A valine in one of the target's helices marks the centre of this site, where the first and third binding loops of a nanobody (CDR1 and CDR3) converge. The target is a TF-B3 domain-containing protein from Rubroshorea leprosula, possibly just one domain of it.

Target sequence: MAAIFEHRKIESNDLGNDELKFPVDAILTNLSPEDHSNLSSGKSPELVVKDDQGGTHRLTIKNQSGKICFTYGWKKFINEKAIKKNDEISLYREDNHFDPGAQCTYRIEVKKAKRDR

Starting nanobody: DVQLVESGGGLVQPGGSLRLSCAASGDISRIFLMGWYRQAPGKQRELVATISNGGKTDYADSVKGRFTISRDNAKNTVYLQMNSLRPEDTAVYYCNALAAITEYEVKYYWGQGTLVTVSS

A model of the two together, with the target as the first chain:
Amino acid sequence: MAAIFEHRKIESNDLGNDELKFPVDAILTNLSPEDHSNLSSGKSPELVVKDDQGGTHRLTIKNQSGKICFTYGWKKFINEKAIKKNDEISLYREDNHFDPGAQCTYRIEVKKAKRDR
Amino acid sequence: DVQLVESGGGLVQPGGSLRLSCAASGDISRIFLMGWYRQAPGKQRELVATISNGGKTDYADSVKGRFTISRDNAKNTVYLQMNSLRPEDTAVYYCNALAAITEYEVKYYWGQGTLVTVSS
């Protein structure tokens, strides 16, 4: 399992906008090559993302003038997980194998900000 | 900007080998991922292999065990060693590079392509 990003702290813009921007240096090395191919050609692939509670989510990624973002499905995900400012998101790719036409699976973890202390 | 120039394509018999090269020039310090894609007639472009700055490699299942991607840092050149070639490997092979523009922004660069034909 390869990290796309880890401990991405949620900021106010991530909650108010319909998108979450991916940091470059951790992310793009570990996206699937099929996702890279689609993004470079202007397509917006849908990732199948599993959470740590057995849920499955469909999140679209898009290349917006060089910014790789979750777009469609992001606001629904925020609402379902009750994500708030200072919560953290980590995204992982579950396998290292690439096959044209095969869909990689992804795992997302949500760490809620501490409320005590 | 970055320029990518592919070479090494040609005609080869099934079971043969070819080595493709992709020389990168220009503003290459910001490249963090390079790779090879291919497009057969009437088909969509598909990924073949990638290599990161740190040397991490990934391969499409269809080429695993037959193709090897490598990099020569002194020459800023990425290679694709293709062994045990099959007719279904016939395609135009494109080099690709991914460069970091800012902390949150990237740019994709493409070469012109080099033709590989595998035929008896």

Every structure here, and every gain, loss or lack of change, is estimated by computation rather than measured. Numbering runs sequentially along each chain, not by an antibody scheme.

That valine is the target's Val24. At the start, the binder's CDR1 rests on it and on target Leu28, CDR3 runs between it and target Gly66, and CDR2 reaches target Asn30 and Arg93. Each candidate carries mutations in the binder and is compared with the baseline, the best design so far.

## Candidate 1: positions 58 and 106

We begin with p.Asp58Phe + p.Val106Ala. In CDR2, Asp58 forms a salt bridge with target Arg93 and touches Phe98. In CDR3, Val106 packs against target Val24, Gly66 and Ile68, with a backbone hydrogen bond to Gly66.

The pair is predicted to improve binding and becomes the baseline. Phe58 lies on target Pro33, while Ala106 keeps the Val24 contact and the backbone bond. Binder Lys56 loses its hydrogen bond to target Asn30. New nonpolar packing or an easier fit at 106 could explain the gain.

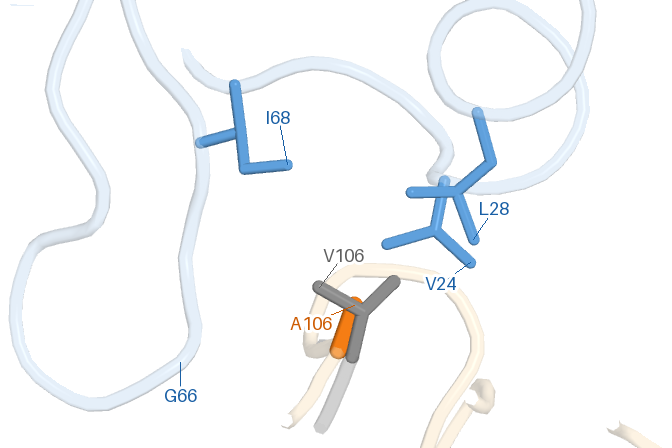
p.Val106Ala beside target Val24, Leu28, Gly66 and Ile68, with the old side chain gray, the new one orange and target residues blue. In every panel, a dashed line is a polar contact in that particular model; the discussion ignores those that don't recur across predictions.

## Candidate 2: position 106

The mutation p.Ala106Tyr puts an aromatic ring where alanine meets target Val24 and bonds to Gly66.

This candidate is far less likely to bind, by the model, and no reliable pose emerges. A residue whose backbone lies against the target probably has little room for a ring.

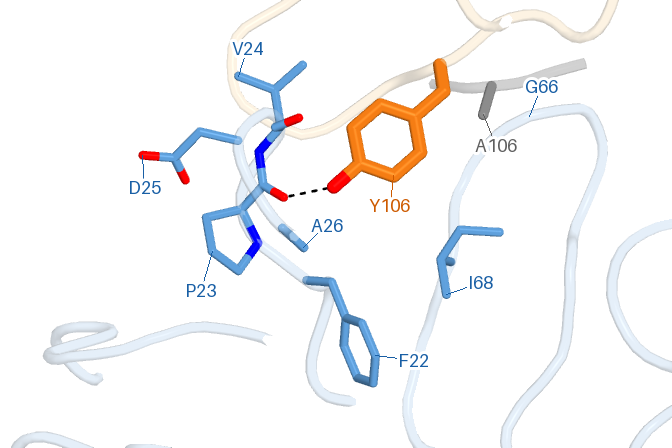
p.Ala106Tyr near target Val24, Gly66 and Ile68.

## Candidate 3: positions 58 and 106

In p.Phe58Asn + p.Ala106Val, an amide replaces the ring on target Pro33, and valine returns beside target Val24.

It comes out behind in the prediction. The binder's placement is uncertain, so contacts cannot tell us which mutation matters.

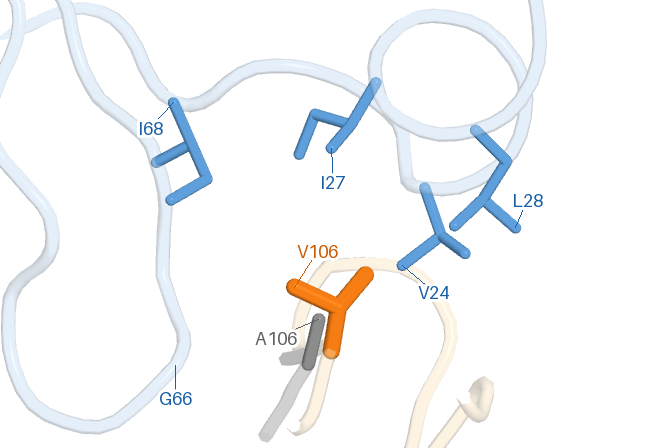
p.Ala106Val among target Val24, Leu28, Gly66 and Ile68.

## Candidate 4: position 105

Glu105 of CDR3 rests against target Lys67, and p.Glu105Leu removes its charge.

The mutation is predicted to be harmful, leaving no dependable pose. An acid plausibly suits the neighbourhood of a lysine better than a hydrocarbon does.

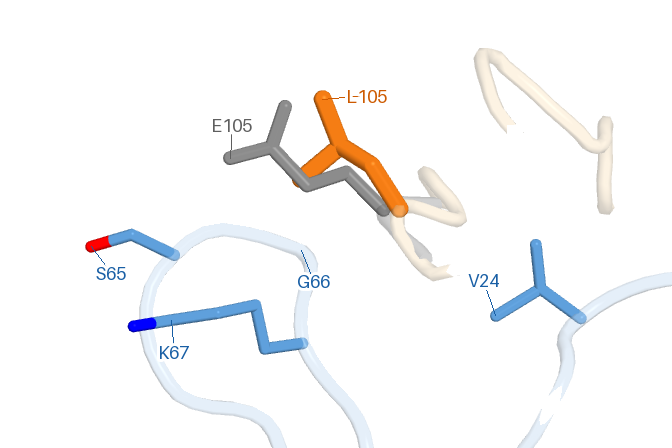
p.Glu105Leu next to target Ser65, Gly66 and Lys67.

## Candidate 5: position 108

Next, p.Tyr108Trp enlarges a CDR3 ring that hydrogen-bonds to target His36 and touches Leu39 and Ser40.

This design is predicted to bind better and takes over as the baseline. Trp108 packs against target Leu28 and Asn63 and hydrogen-bonds to Ser40. Elsewhere, binder Gln44 and Lys56 gain hydrogen bonds to target Lys43 and Asn30, respectively. The broader ring may help by reaching the nonpolar Leu28.

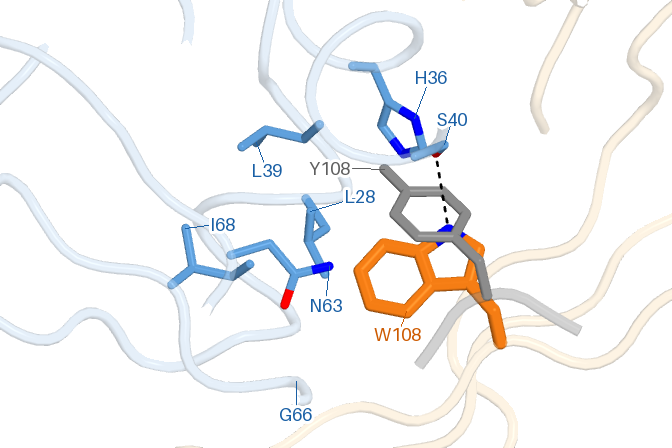
p.Tyr108Trp with target Leu28, His36, Ser40 and Asn63.

## Candidate 6: position 106

With p.Ala106Leu, a longer aliphatic side chain faces target Val24, where alanine sits bonded to Gly66.

Leucine is predicted to impair binding severely, and the model finds no convincing pose. As with tyrosine, crowding is the likely cause.

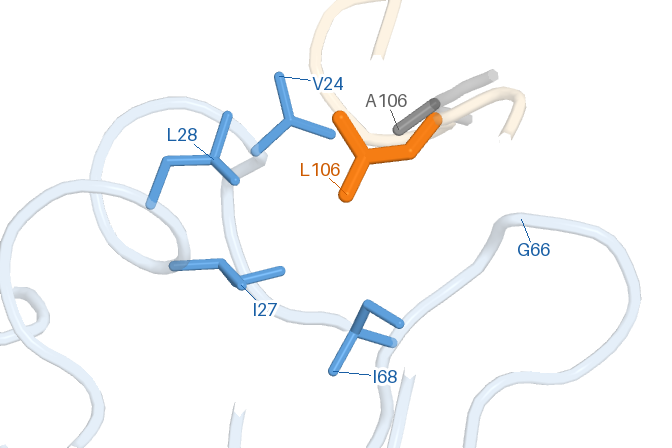
p.Ala106Leu among target Val24, Leu28, Gly66 and Ile68.

## Candidate 7: positions 58, 98 and 108

Consider p.Phe58Asp + p.Leu98Ala + p.Trp108Tyr. In the baseline, Phe58 touches target Asn30 and Arg93. Leu98 of CDR3 and Trp108 both lean on target Leu28, and Trp108 also reaches Asn63 and Ser40.

The combination comes out far ahead in the prediction and is the new baseline. Asp58 restores the salt bridge to target Arg93 and touches Pro33. Tyr108 bonds to target His36 and packs against Leu28 and Ser40, while Ala98 makes no lasting contact. Trimming position 98 may let the helix bearing Leu28 settle closer, although that mutation is never tested alone.

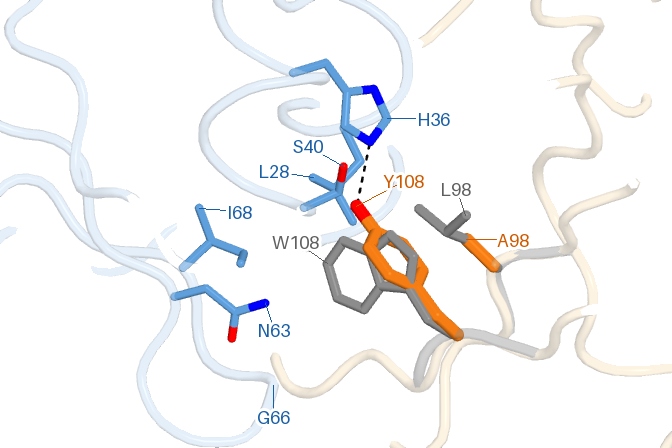
p.Trp108Tyr and p.Leu98Ala near target Leu28, His36 and Ser40.

## Candidate 8: position 105

Glu105 now lies against target Gly66, and p.Glu105Gly deletes its side chain.

The candidate is predicted to bind worse. Gly105 only grazes target Val24, Gly66 and Lys67. Like leucine, glycine offers no charge near Lys67, and it may also loosen the loop.

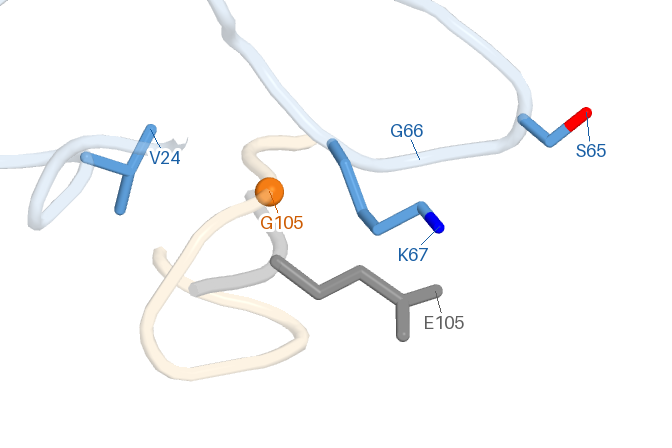
p.Glu105Gly beside target Val24, Gly66 and Lys67.

## Candidate 9: positions 32, 33 and 52

Here the mutations are p.Phe32Arg + p.Leu33Ile + p.Ser52Thr. In CDR1, Phe32 covers target Val24, Asp25 and Leu28, and Leu33 touches target Thr29, which Ser52 of CDR2 just brushes.

Together they are predicted to be very harmful. Arg32 gains a salt bridge to target Asp25 but leaves Val24, Ile33 shifts to target Leu28, and Thr52 meets Thr29. Framework Leu47 loses contacts with target His36 and Ser37. An exposed salt bridge may be poor compensation for uncovering Val24, though the other mutations could contribute.

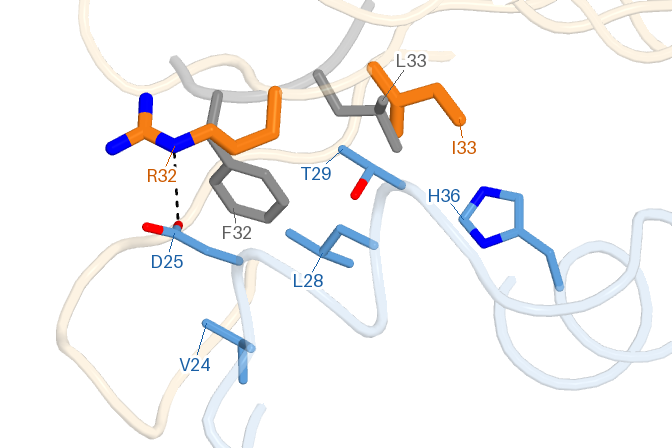
p.Phe32Arg and p.Leu33Ile against target Val24, Asp25, Leu28 and Thr29.

## Candidate 10: positions 103 and 108

Both parts of p.Glu103Val + p.Tyr108Ser fall in CDR3. Glu103 makes a backbone hydrogen bond to target Val24, and Tyr108 contacts target Leu28, His36 and Ser40.

The pair is predicted to be harmless but no better, so the baseline stays. Val103 keeps the backbone bond and touches target Pro23, while Ser108 has no stable contact. Either the tyrosine is dispensable here or new packing offsets its loss.

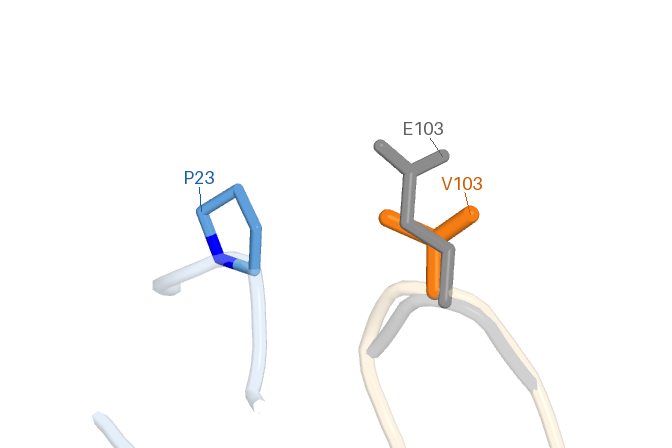
p.Glu103Val beside target Pro23.

## Candidate 11: positions 32, 105 and 108

The set p.Phe32Asn + p.Glu105Pro + p.Tyr108Ser replaces the ring over target Val24, the acid by target Gly66 and the ring bonded to target His36.

By the model, binding becomes much less likely, with no trustworthy pose. Since candidate 10 tolerates Ser108, suspicion falls mainly on the polar Asn32 and the rigid Pro105.

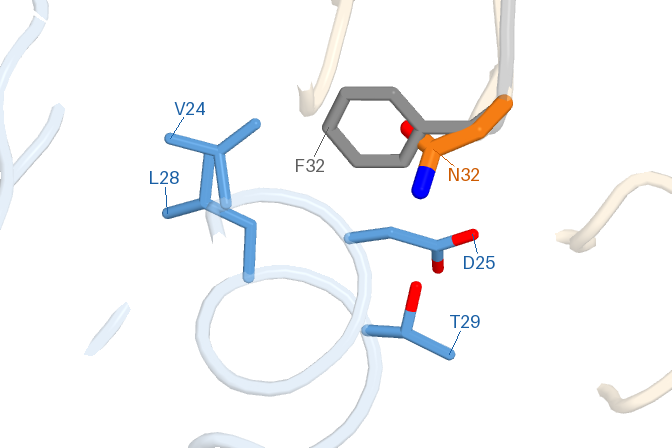
p.Phe32Asn, laid onto the earlier design's pose, near target Val24, Asp25 and Leu28.

## Candidate 12: positions 28, 58 and 106

Now take p.Ile28Thr + p.Asp58Asn + p.Ala106Val. Binder Ile28, in CDR1, has no regular target contact; Asp58 pairs with target Arg93, and Ala106 meets target Val24 and Gly66.

The candidate comes out level in the prediction and is not adopted. Thr28 stays clear of the target, Asn58 hydrogen-bonds to Arg93, and Val106 keeps the backbone bond while reaching target Leu28. The same residues at 58 and 106 fare worse in candidate 3, against a different baseline, so context appears to matter.

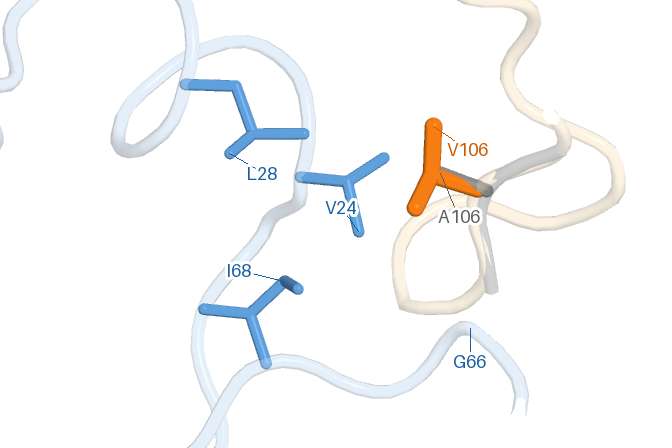
p.Ala106Val with target Val24, Leu28, Gly66 and Ile68.

## Candidate 13: position 58

Through p.Asp58Gln, a longer, neutral side chain replaces the acid that contacts target Arg93 and Pro33.

The change is predicted to impair binding. Gln58 still touches Pro33 and hydrogen-bonds to Arg93 and to the backbone of target Leu31. Because neutral asparagine is tolerated in candidate 12, extra length may matter as well as lost charge.

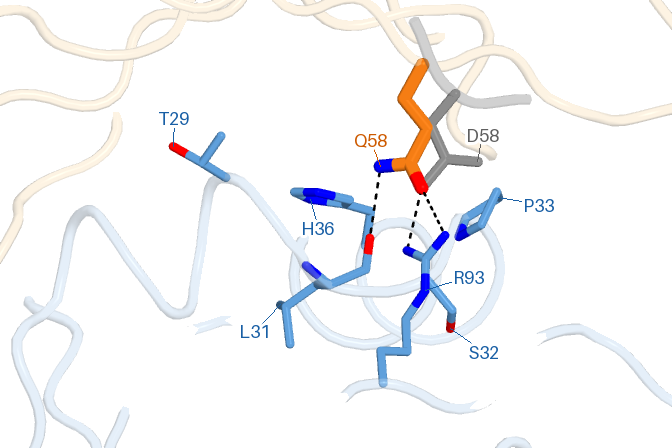
p.Asp58Gln near target Leu31, Pro33 and Arg93.

## Candidate 14: positions 58 and 59

In CDR2, p.Asp58Phe + p.Tyr59His changes the partner of target Arg93 and a neighbour that only skims target Pro33.

This design is predicted to bind much worse. Phe58 lies on Pro33 without the salt bridge, His59 makes no steady contact, and binder Tyr108 loses target His36 and Ser40. Phe58 belongs to an improvement in candidate 1, so its effect may depend on the background, or His59 may be responsible.

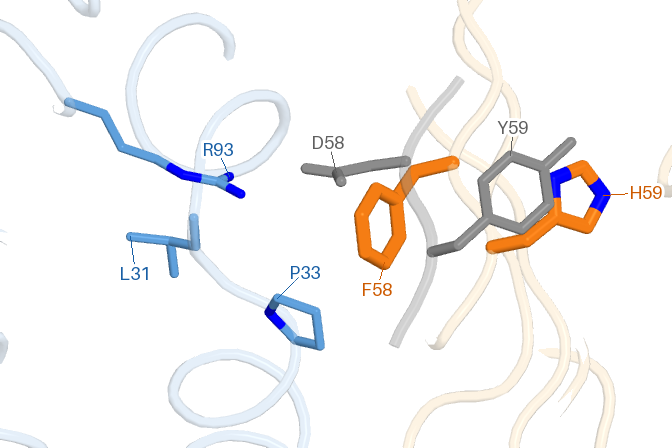
p.Asp58Phe and p.Tyr59His by target Leu31, Pro33 and Arg93.

## Candidate 15: positions 32, 58 and 106

All three loops change in p.Phe32Trp + p.Asp58Phe + p.Ala106Pro. The old residues cover target Val24 and Leu28, pair with target Arg93, and bond to target Gly66, respectively.

The result falls far behind in the prediction and has no clear pose. Proline lacks a backbone NH and could disrupt the pairing with Gly66, but the larger ring or the missing acid may also be at fault.

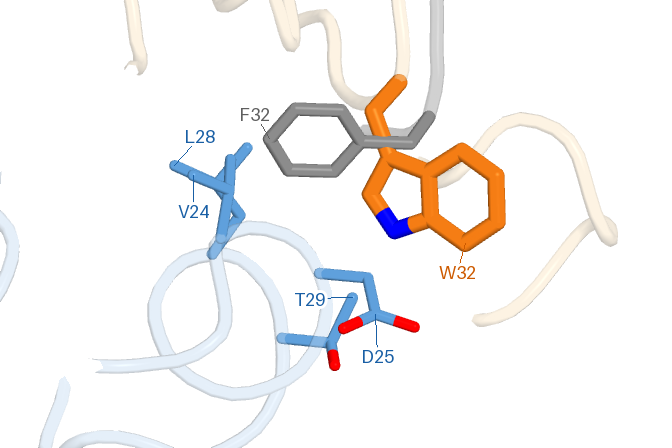
p.Phe32Trp over target Val24, Asp25 and Leu28.

## Candidate 16: position 103

The mutation p.Glu103Pro constrains a residue whose backbone bonds to target Val24.

Its predicted effect on binding is neutral, and the baseline is kept. The bond survives, which suggests that position 103 supplies the carbonyl, a group proline retains.

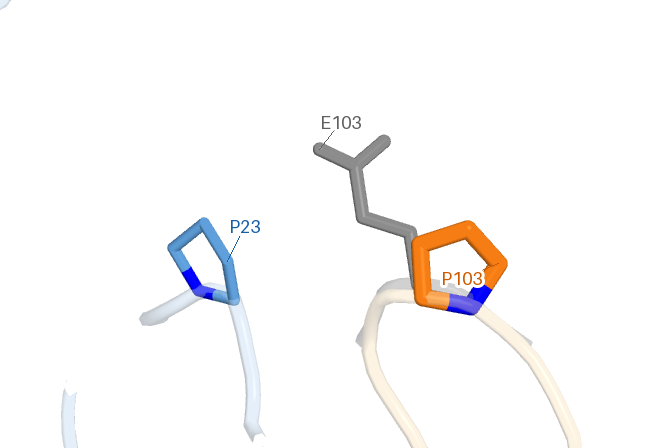
p.Glu103Pro beside target Pro23.

## Candidate 17: position 103

With p.Glu103Tyr, a ring replaces the same glutamate, again at the backbone link to target Val24.

Binding is about as likely as before, by the model, so the baseline stands. Tyr103 keeps the bond and adds packing against target Pro23, apparently of little value.

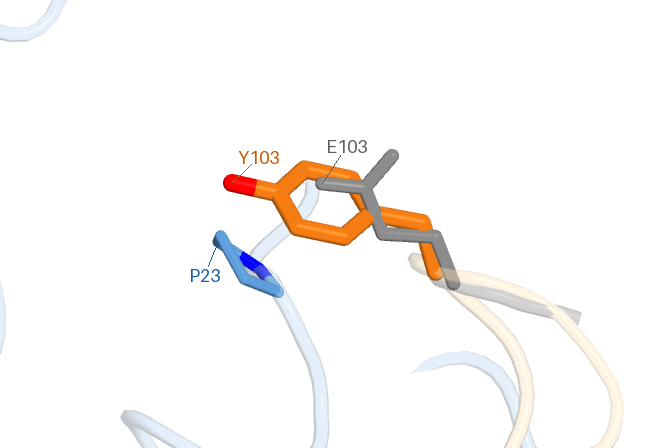
p.Glu103Tyr beside target Pro23.

## Candidate 18: positions 32, 58 and 59

Smaller side chains arrive with p.Phe32Val + p.Asp58Ser + p.Tyr59Asn. Phe32 spans target Val24, Asp25 and Leu28, Asp58 pairs with target Arg93, and Tyr59 lightly touches target Pro33.

A large impairment of binding is predicted, and the pose is unresolved. Losing both ring packing and the salt bridge is a plausible cause, but the effects cannot be separated.

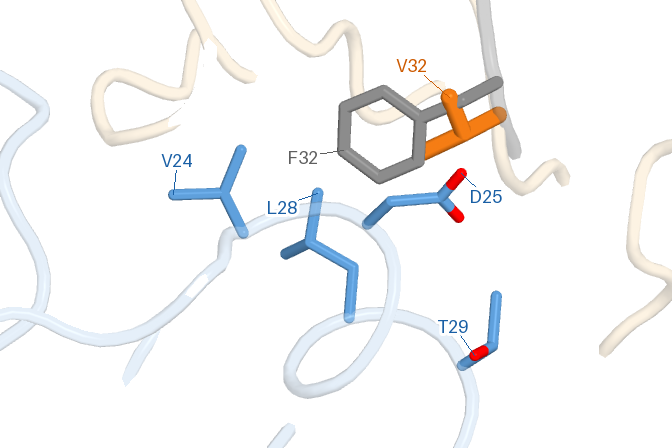
p.Phe32Val near target Val24, Asp25 and Leu28.

## Candidate 19: positions 33, 100 and 104

In p.Leu33His + p.Ala100Ile + p.Tyr104Trp, the old leucine touches target Thr29. Within CDR3, Ala100 grazes target Val24, and Tyr104 lies across target Lys21, Phe22 and Pro23.

These mutations are predicted to be strongly harmful, and no credible pose is found. Added bulk may crowd the Val24 region, though there are no contacts to confirm it.

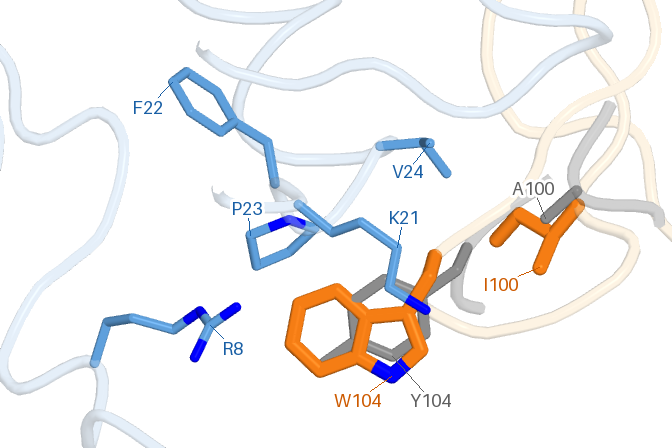
p.Tyr104Trp and p.Ala100Ile near target Lys21, Phe22, Pro23 and Val24.

## What the target asks of a binder

The best design overall is candidate 7. It differs from the start only by p.Leu98Ala + p.Val106Ala, yet is predicted to bind far better, with a confidently modelled interface.

Final nanobody: DVQLVESGGGLVQPGGSLRLSCAASGDISRIFLMGWYRQAPGKQRELVATISNGGKTDYADSVKGRFTISRDNAKNTVYLQMNSLRPEDTAVYYCNAAAAITEYEAKYYWGQGTLVTVSS

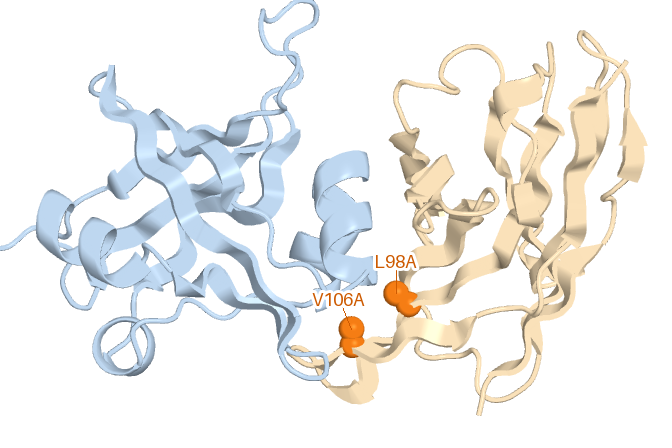
The final complex, with the target pale blue, the binder pale orange and the side chains that differ from the start as orange spheres.

The predictions favor a CDR3 that lies close to the target, with backbone bonds from position 103 to target Val24 and from 106 to target Gly66. Position 103 accepts varied side chains, whereas 106 suits alanine, or valine in some settings. Alanine is favored at 98, although its own contribution is not isolated, and glutamate is preferred at 105, near target Lys67.

Around this core, the favored design has Phe32 over target Val24 and Leu28, and Tyr104 across target Lys21 to Pro23. Every candidate replacing either ring does much worse in the model, though always with other mutations present. Position 58 suits a short partner for target Arg93, aspartate or possibly asparagine. Tyr108 reaches target His36 but seems more negotiable. Binder Lys56 holds target Asn30, and framework Tyr37, Gln44 and Leu47 extend the interface from target Pro33 to Lys43.

The predictions argue against leucine or tyrosine at 106, leucine or glycine at 105, glutamine at 58, and giving up the Phe32 ring for a new salt bridge.